Biochemist: The target is the nucleotide modification associated domain-containing protein, with this sequence: MSEGHPEFLRILKEMSDLHKKKSADYGVADDIFLNIRQSSDWGVEPWVGAMVRAGDKVVRLKAAASGSELKNEGVEDSLMDLAAYAMIALALYREGKSKNAAN

The starting minibinder is: MSEELRDRRALWLRFVRLALKYKVKRGEITPEQGERIYKKIADTLEANPEIDDLDSMLKMVDKVIAAN

Predicted starting complex, target first:
Amino acid sequence: MSEGHPEFLRILKEMSDLHKKKSADYGVADDIFLNIRQSSDWGVEPWVGAMVRAGDKVVRLKAAASGSELKNEGVEDSLMDLAAYAMIALALYREGKSKNAAN
Amino acid sequence: MSEELRDRRALWLRFVRLALKYKVKRGEITPEQGERIYKKIADTLEANPEIDDLDSMLKMVDKVIAAN
């Protein structure tokens, strides 16, 4: 029985491991989103703040696809960050949806 | 400045416009105040080529909004 594409599943594990490592470096896992929430404090839902950061990575990837040399961050790192911000945005969106439903 | 940074700055300014729109909607500022603050943010960004990451941009935005 197929369990899915091997490289896709390997990347999911890498992202899980990276998330756990970053949580350990910054303390409690619930606080790893703190920077994104603070950057969105002045008017937008937290998931939108995560999407701005994801969009920043898309612009970098567009430049790389056009042949530009990326400064300080390669294509693979940008792709990993984009995927992570999308997952963070989804988590924040679900959190906000639950709060709105309770009200 | 690179085309990459120009495109990122355009994205950042769209985010700022959205945030100011919500402040107007909540009655925290008037529409006229929102446009004045946006222009000041855009002008400040243009005058400061060293702002090349989102966190630096957002810190500047916070200061401009606070100074109103």

All structures and binding effects here are computed estimates, untested by experiment.

For the first step, what's the predicted effect of D7Q on binding?

Structural biologist: Neutral. Asp7, on binder helix 1, only grazes the target's Val59 and Lys62, and glutamine does likewise. The starting design remains the parent, the best so far, on which the next swap is made.

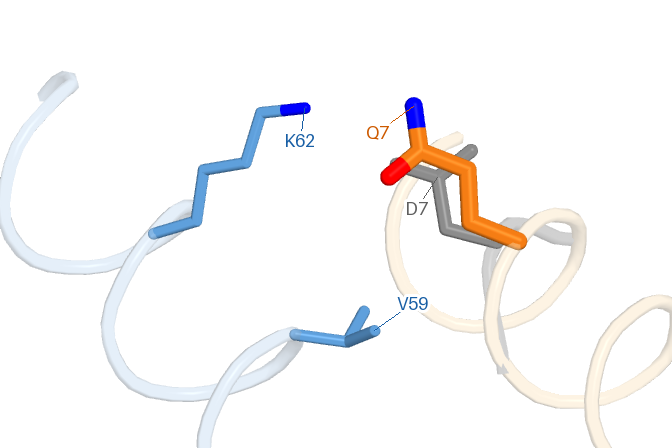
D7Q beside target Val59 and Lys62, with the old side chain gray, the new one orange and target residues blue. Only one of the repeated predictions is pictured each time, with dashes for its possible hydrogen bonds; the text goes by what most predictions agree on, which may be fewer bonds.

Biochemist: In what direction, if any, would V61G move binding?

Structural biologist: Sharply upward, the predictions say. Val61, on binder helix 3, rests against target Trp42, which glycine hardly reaches. Elsewhere, binder Val16 now meets Trp42, binder Leu11 meets target Asp56, and binder Glu3 forms a salt bridge with target Lys62, although binder Trp12 loses its packing and hydrogen bond with Asp56. Removing the side chain may let the binder settle better around Trp42. This becomes the parent.

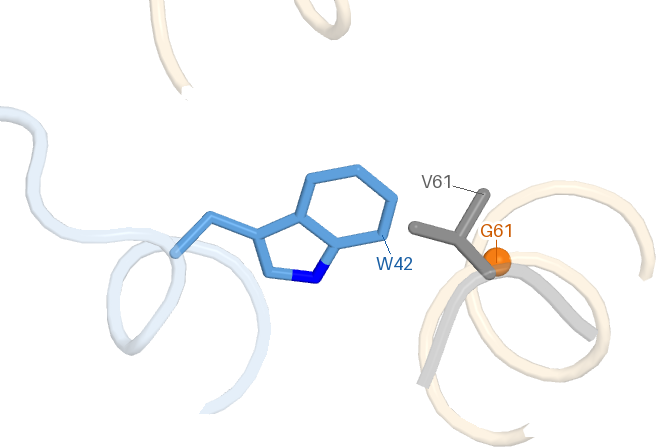
V61G beside target Trp42.

Biochemist: Does K23V compromise recognition of the target?

Structural biologist: No, predicted recognition is unaffected. Lys23, on binder helix 1, skims target Asp41 and Trp42, while valine skims Trp42 and Gly43. Binder Leu58 picks up target Gln38, and binder Leu18 lets go of target Val44. The parent stays.

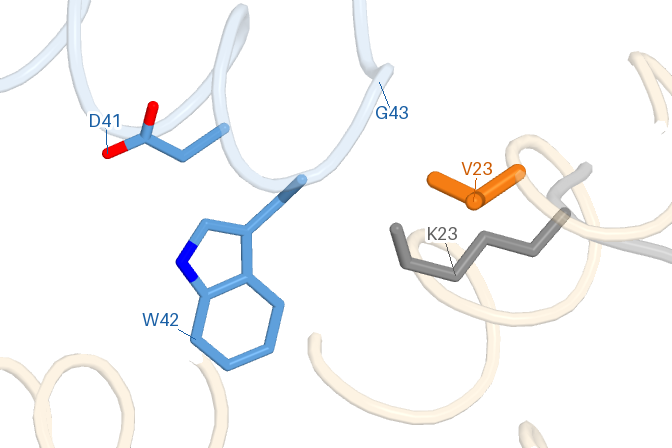
K23V with target Asp41, Trp42 and Gly43.

Biochemist: What's the expected effect of F15N?

Structural biologist: Strongly negative. Phe15, on binder helix 1, lies against a hydrophobic patch made of target Trp42, Val44 and Val52. With asparagine, the binder cannot be placed reliably, so its new contacts are unknown. A small polar amide presumably cannot replace the ring's broad nonpolar surface.

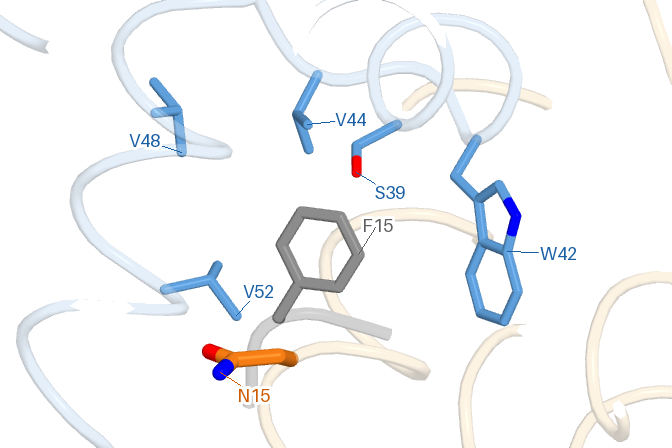
F15N among target Ser39, Trp42, Val44, Val48 and Val52.

Biochemist: Which way, if any, would A19W shift binding?

Structural biologist: Far downward, by prediction. Binder Ala19, a helical turn beyond Phe15, sets its methyl group against target Trp42. The tryptophan variant yields no trustworthy bound arrangement, so I can only infer that the space is too tight for an indole.

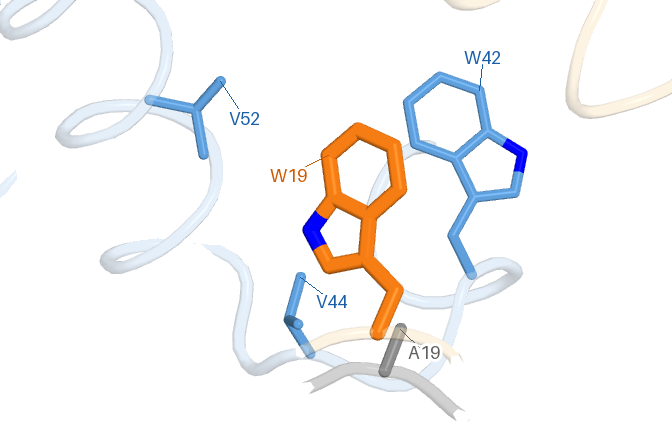
A19W with target Trp42, Val44 and Val52.

Biochemist: Does Y22F impair recognition?

Structural biologist: No, it is predicted to hold steady. Tyr22, on binder helix 1, leans on target Val44. Phenylalanine only brushes that residue and neighboring Gly43, and binder Leu18 loses its Val44 contact. The hydroxyl seems dispensable, but the swap isn't kept.

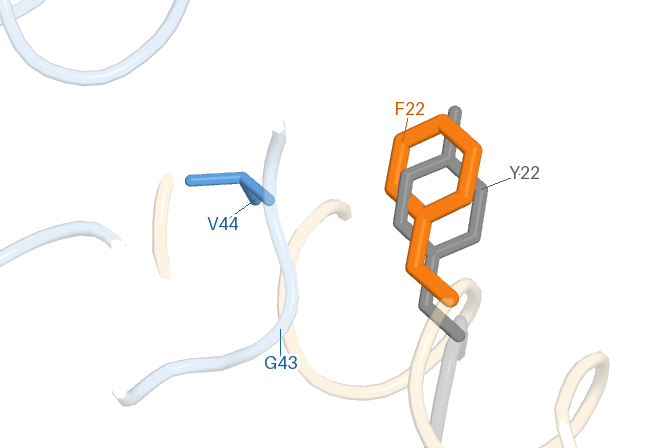
Y22F beside target Gly43 and Val44.

Biochemist: What does L18I do to modeled binding?

Structural biologist: Little. Leu18, on binder helix 1, sits against target Val44, whereas isoleucine scarcely reaches it, and binder Leu11 gains contact with target Val52. Close packing at position 18 appears optional, and the parent is unchanged.

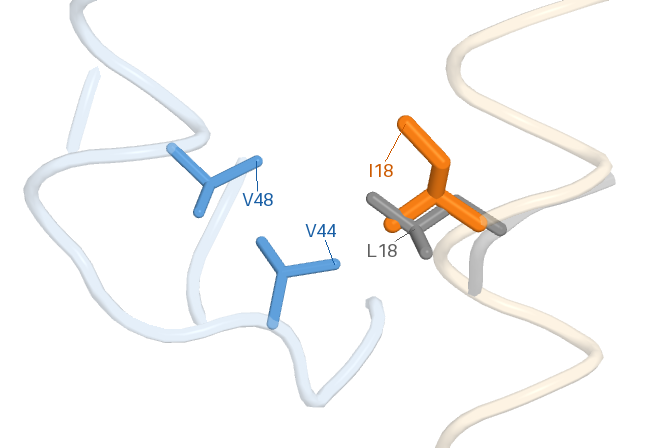
L18I near target Val44 and Val48.

Biochemist: In what direction would D55I move binding?

Structural biologist: Downward, in the predictions. Asp55, on binder helix 3, forms a salt bridge with target Arg53, which isoleucine trades for packing against target Asn35 and Arg53. Binder Trp12 regains its hydrogen bond to target Asp56, but binder Glu3, Asp7 and Leu11 lose their respective contacts with target Lys62, Val59 and Asp56. Nonpolar contact seems a poor substitute for the charge pair.

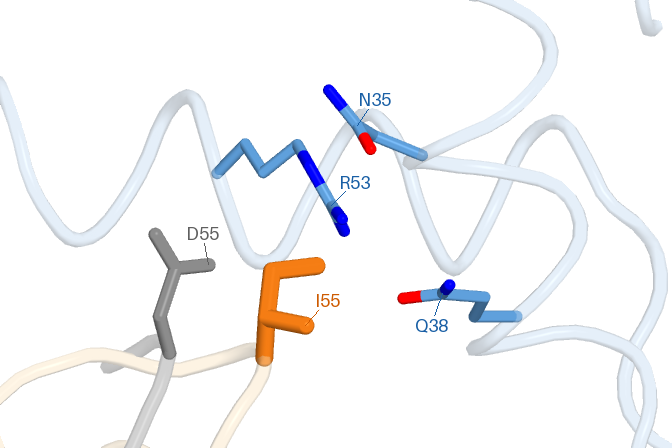
D55I with target Asn35, Gln38 and Arg53.

Biochemist: Does G61M compromise recognition?

Structural biologist: Yes, predicted recognition suffers. Methionine presses on target Trp42 where binder Gly61 leaves room. The binder's Glu3, Leu11 and Val16 contacts that came with glycine disappear, and its Trp12 hydrogen bond returns. That suggests a side chain here pushes the binder back toward its starting fit.

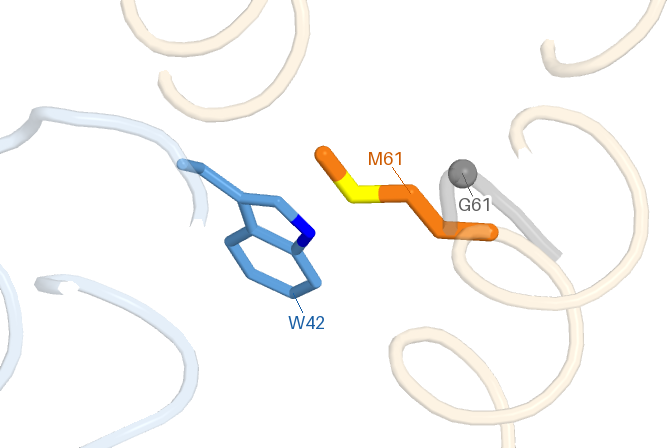
G61M beside target Trp42.

Biochemist: What's the computed effect of L18M?

Structural biologist: Neutral. Binder Leu18 contacts target Val44, while the flexible methionine reaches target Val48 instead. Binder Lys23 also gains a hydrogen bond to the backbone of target Asp41. There is no net advantage, so leucine stays.

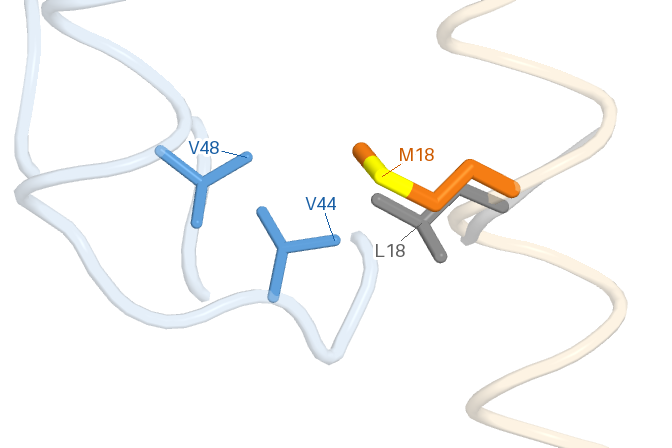
L18M near target Val44 and Val48.

Biochemist: Where would G61I take binding?

Structural biologist: Steeply downward, as modeled. Unlike glycine, isoleucine packs against target Trp42. Binder Trp12 recovers its hydrogen bond, while binder Glu3, Asp7 and Leu11 lose their hold on target Lys62, Val59 and Asp56. Valine, methionine and isoleucine all trail glycine, so bulk is the likely problem. Valine and isoleucine trail furthest, perhaps because branching near the backbone makes them harder to accommodate.

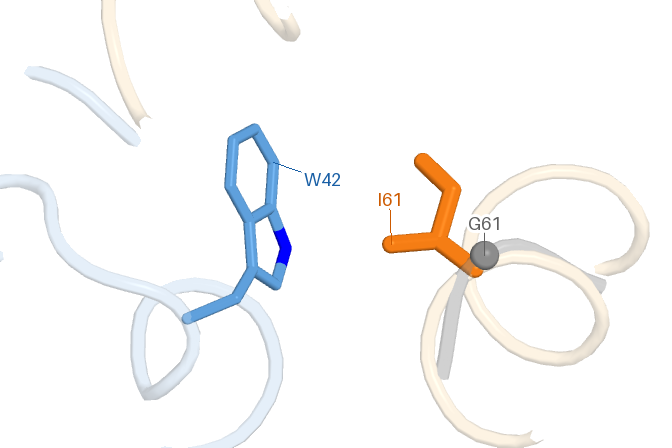
G61I beside target Trp42.

Biochemist: Does D62L weaken recognition?

Structural biologist: No, predicted recognition improves. Asp62, on binder helix 3, hydrogen-bonds to target Trp42, whereas leucine lies against both Trp42 and its neighbor Asp41. Covering the ring may help, as may removing a negative charge near that acidic residue. D62L joins V61G in the parent.

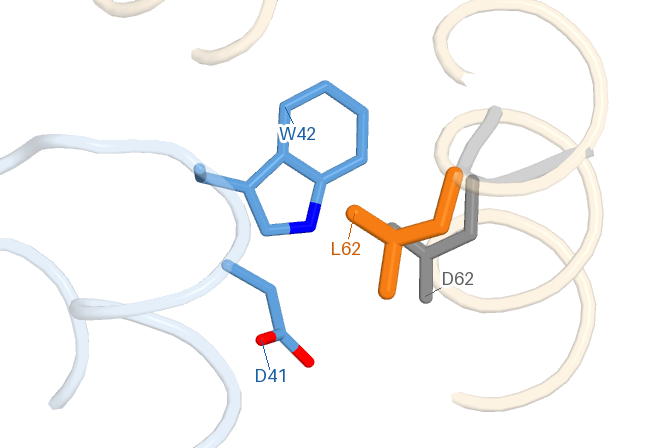
D62L with target Asp41 and Trp42.

Biochemist: What effect is K23Y expected to have?

Structural biologist: A large negative one. Binder Lys23 has only glancing contact, while tyrosine packs against target Trp42 and hydrogen-bonds to the backbone of target Asp41. Binder Arg26 loses its packing against target Gly43. These contacts don't readily explain so large a drop, though with valine tolerated, the ring may simply be too bulky.

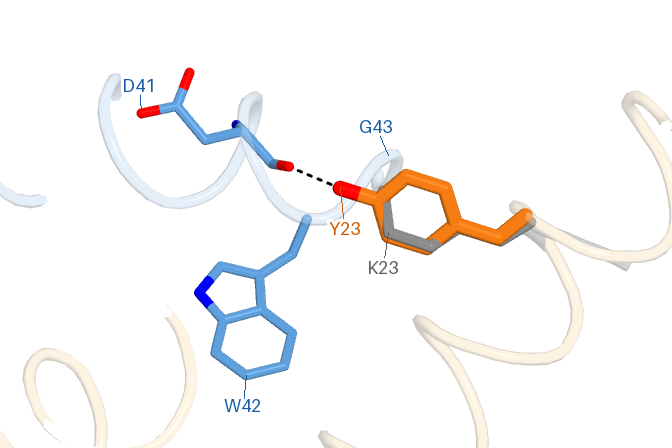
K23Y with target Asp41, Trp42 and Gly43.

Biochemist: In what direction, if any, would L54F move binding?

Structural biologist: Far downward, according to the predictions. Leu54, on binder helix 3, nestles against target Val52, Arg53 and Asp56. Phenylalanine loses Arg53, and binder Arg26 and Leu62 lose their packing with target Gly43 and Asp41, respectively. The larger, flat ring probably fits poorly and disturbs contacts farther away.

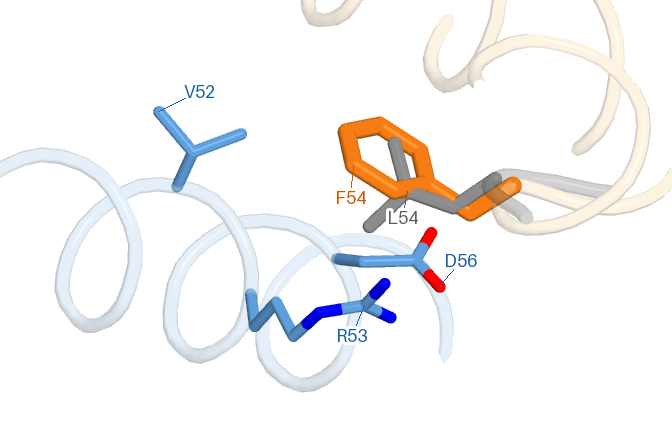
L54F among target Val52, Arg53 and Asp56.

Biochemist: Does W12F compromise recognition?

Structural biologist: No, it is predicted to improve. In this parent, Trp12 on binder helix 1 hardly meets target Trp42, but phenylalanine packs against it. The smaller ring apparently fits better beside the target's indole. W12F is carried forward with V61G and D62L.

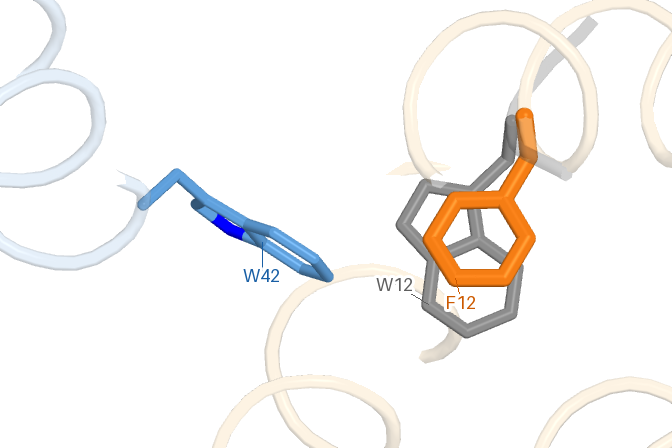
W12F beside target Trp42.

Biochemist: What's the predicted effect of D7I?

Structural biologist: Negative. Binder Asp7 now rests on target Val59 and forms a salt bridge with target Lys62. Isoleucine keeps the packing but loses the bridge, and binder Glu3 loses its own bridge to that lysine. Glutamine was tolerated when Asp7 made only slight contact, so the charge may matter only once the pairing forms.

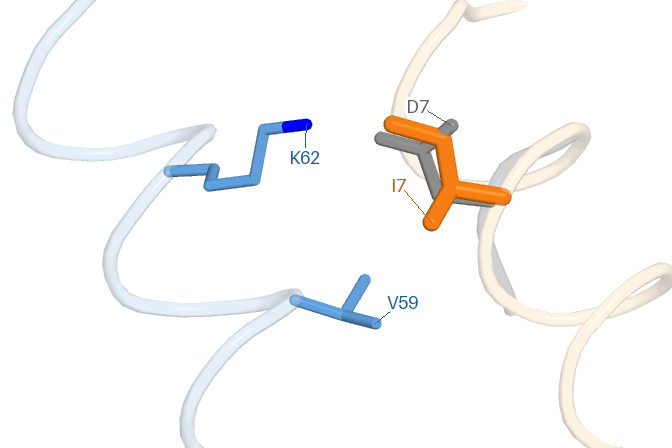
D7I beside target Val59 and Lys62.

Biochemist: Which way would E4Q move binding?

Structural biologist: Neither way; predicted binding stays put. Glu4, on binder helix 1, touches target Ala63, as does the similarly shaped glutamine. The starting design's salt bridge from Glu4 to target Arg60 is already absent in this parent, which may explain the indifference. Glutamate stays.

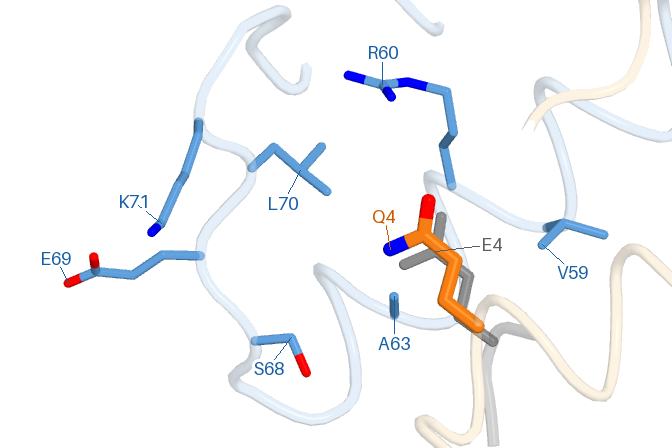
E4Q with nearby target residues, including Val59, Arg60 and Ala63.

Biochemist: Does L62K impair recognition?

Structural biologist: No, modeled recognition is about the same. Like binder Leu62, lysine lies against target Trp42, and it replaces packing on target Asp41 with a salt bridge. Binder Phe15 gains target Ser39, while binder Arg26 loses its packing with target Gly43. Lysine's hydrocarbon stem plausibly stands in for leucine, which the parent retains.

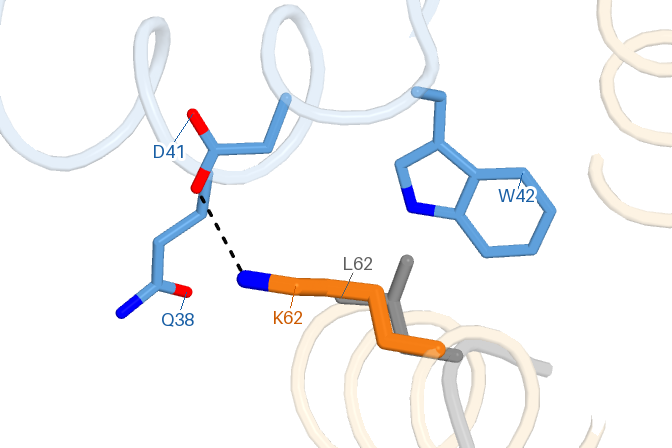
L62K with target Gln38, Asp41 and Trp42.

Biochemist: What's the expected effect of D55E?

Structural biologist: Neutral. Binder Asp55 and the longer glutamate both form a salt bridge with target Arg53. Given the drop with isoleucine, charge seems to count more than length. The parent keeps aspartate.

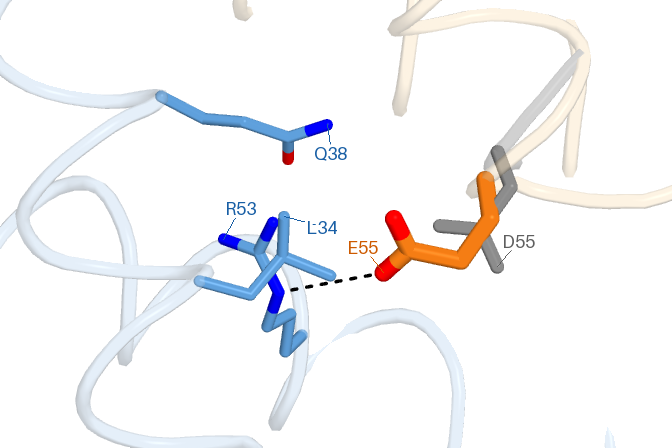
D55E with target Leu34, Gln38 and Arg53.

Biochemist: Which design comes out best overall?

Structural biologist: V61G+D62L+W12F, which has a confidently modeled interface and is predicted to bind far better than the start. Its sequence is: MSEELRDRRALFLRFVRLALKYKVKRGEITPEQGERIYKKIADTLEANPEIDDLDSMLKMGLKVIAAN

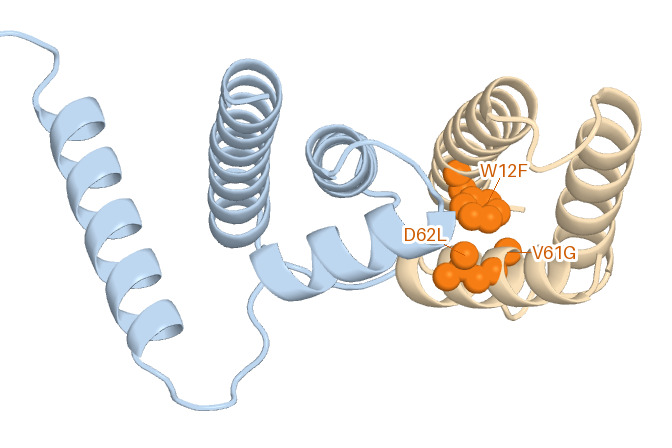
The whole final complex, with the target pale blue, the binder pale orange and side chains that differ from the start as orange spheres.

Biochemist: So what does this target want from a binder?

Structural biologist: The predictions favor a snug, uncrowded nonpolar surround for target Trp42. Binder helix 1 supplies Phe12, Phe15, Val16 and a small Ala19, while helix 3 supplies Leu58, Leu62 and Ile65, with Gly61 leaving room. Lysine serves about as well as leucine at 62. Nearby, binder Leu11 and Leu54 cover the target helix bearing Val52 and Asp56.

Around that core, they favor complementary charges: an acid at binder position 55 for target Arg53, and binder Glu3 and Asp7 for target Lys62. Binder Arg8 also pairs with target Asp56, though no swap probes Arg8 or Glu3. Binder positions 4, 18 and 22 tolerate the conservative swaps tried.

They disfavor replacing the binder's Phe15 with a small polar residue, exchanging its acids at 7 or 55 for isoleucine, putting large rings at 19, 23 or 54, and filling the space at 61. Extra contact with target Trp42 is expected to help only where the rest of the interface can stay in place.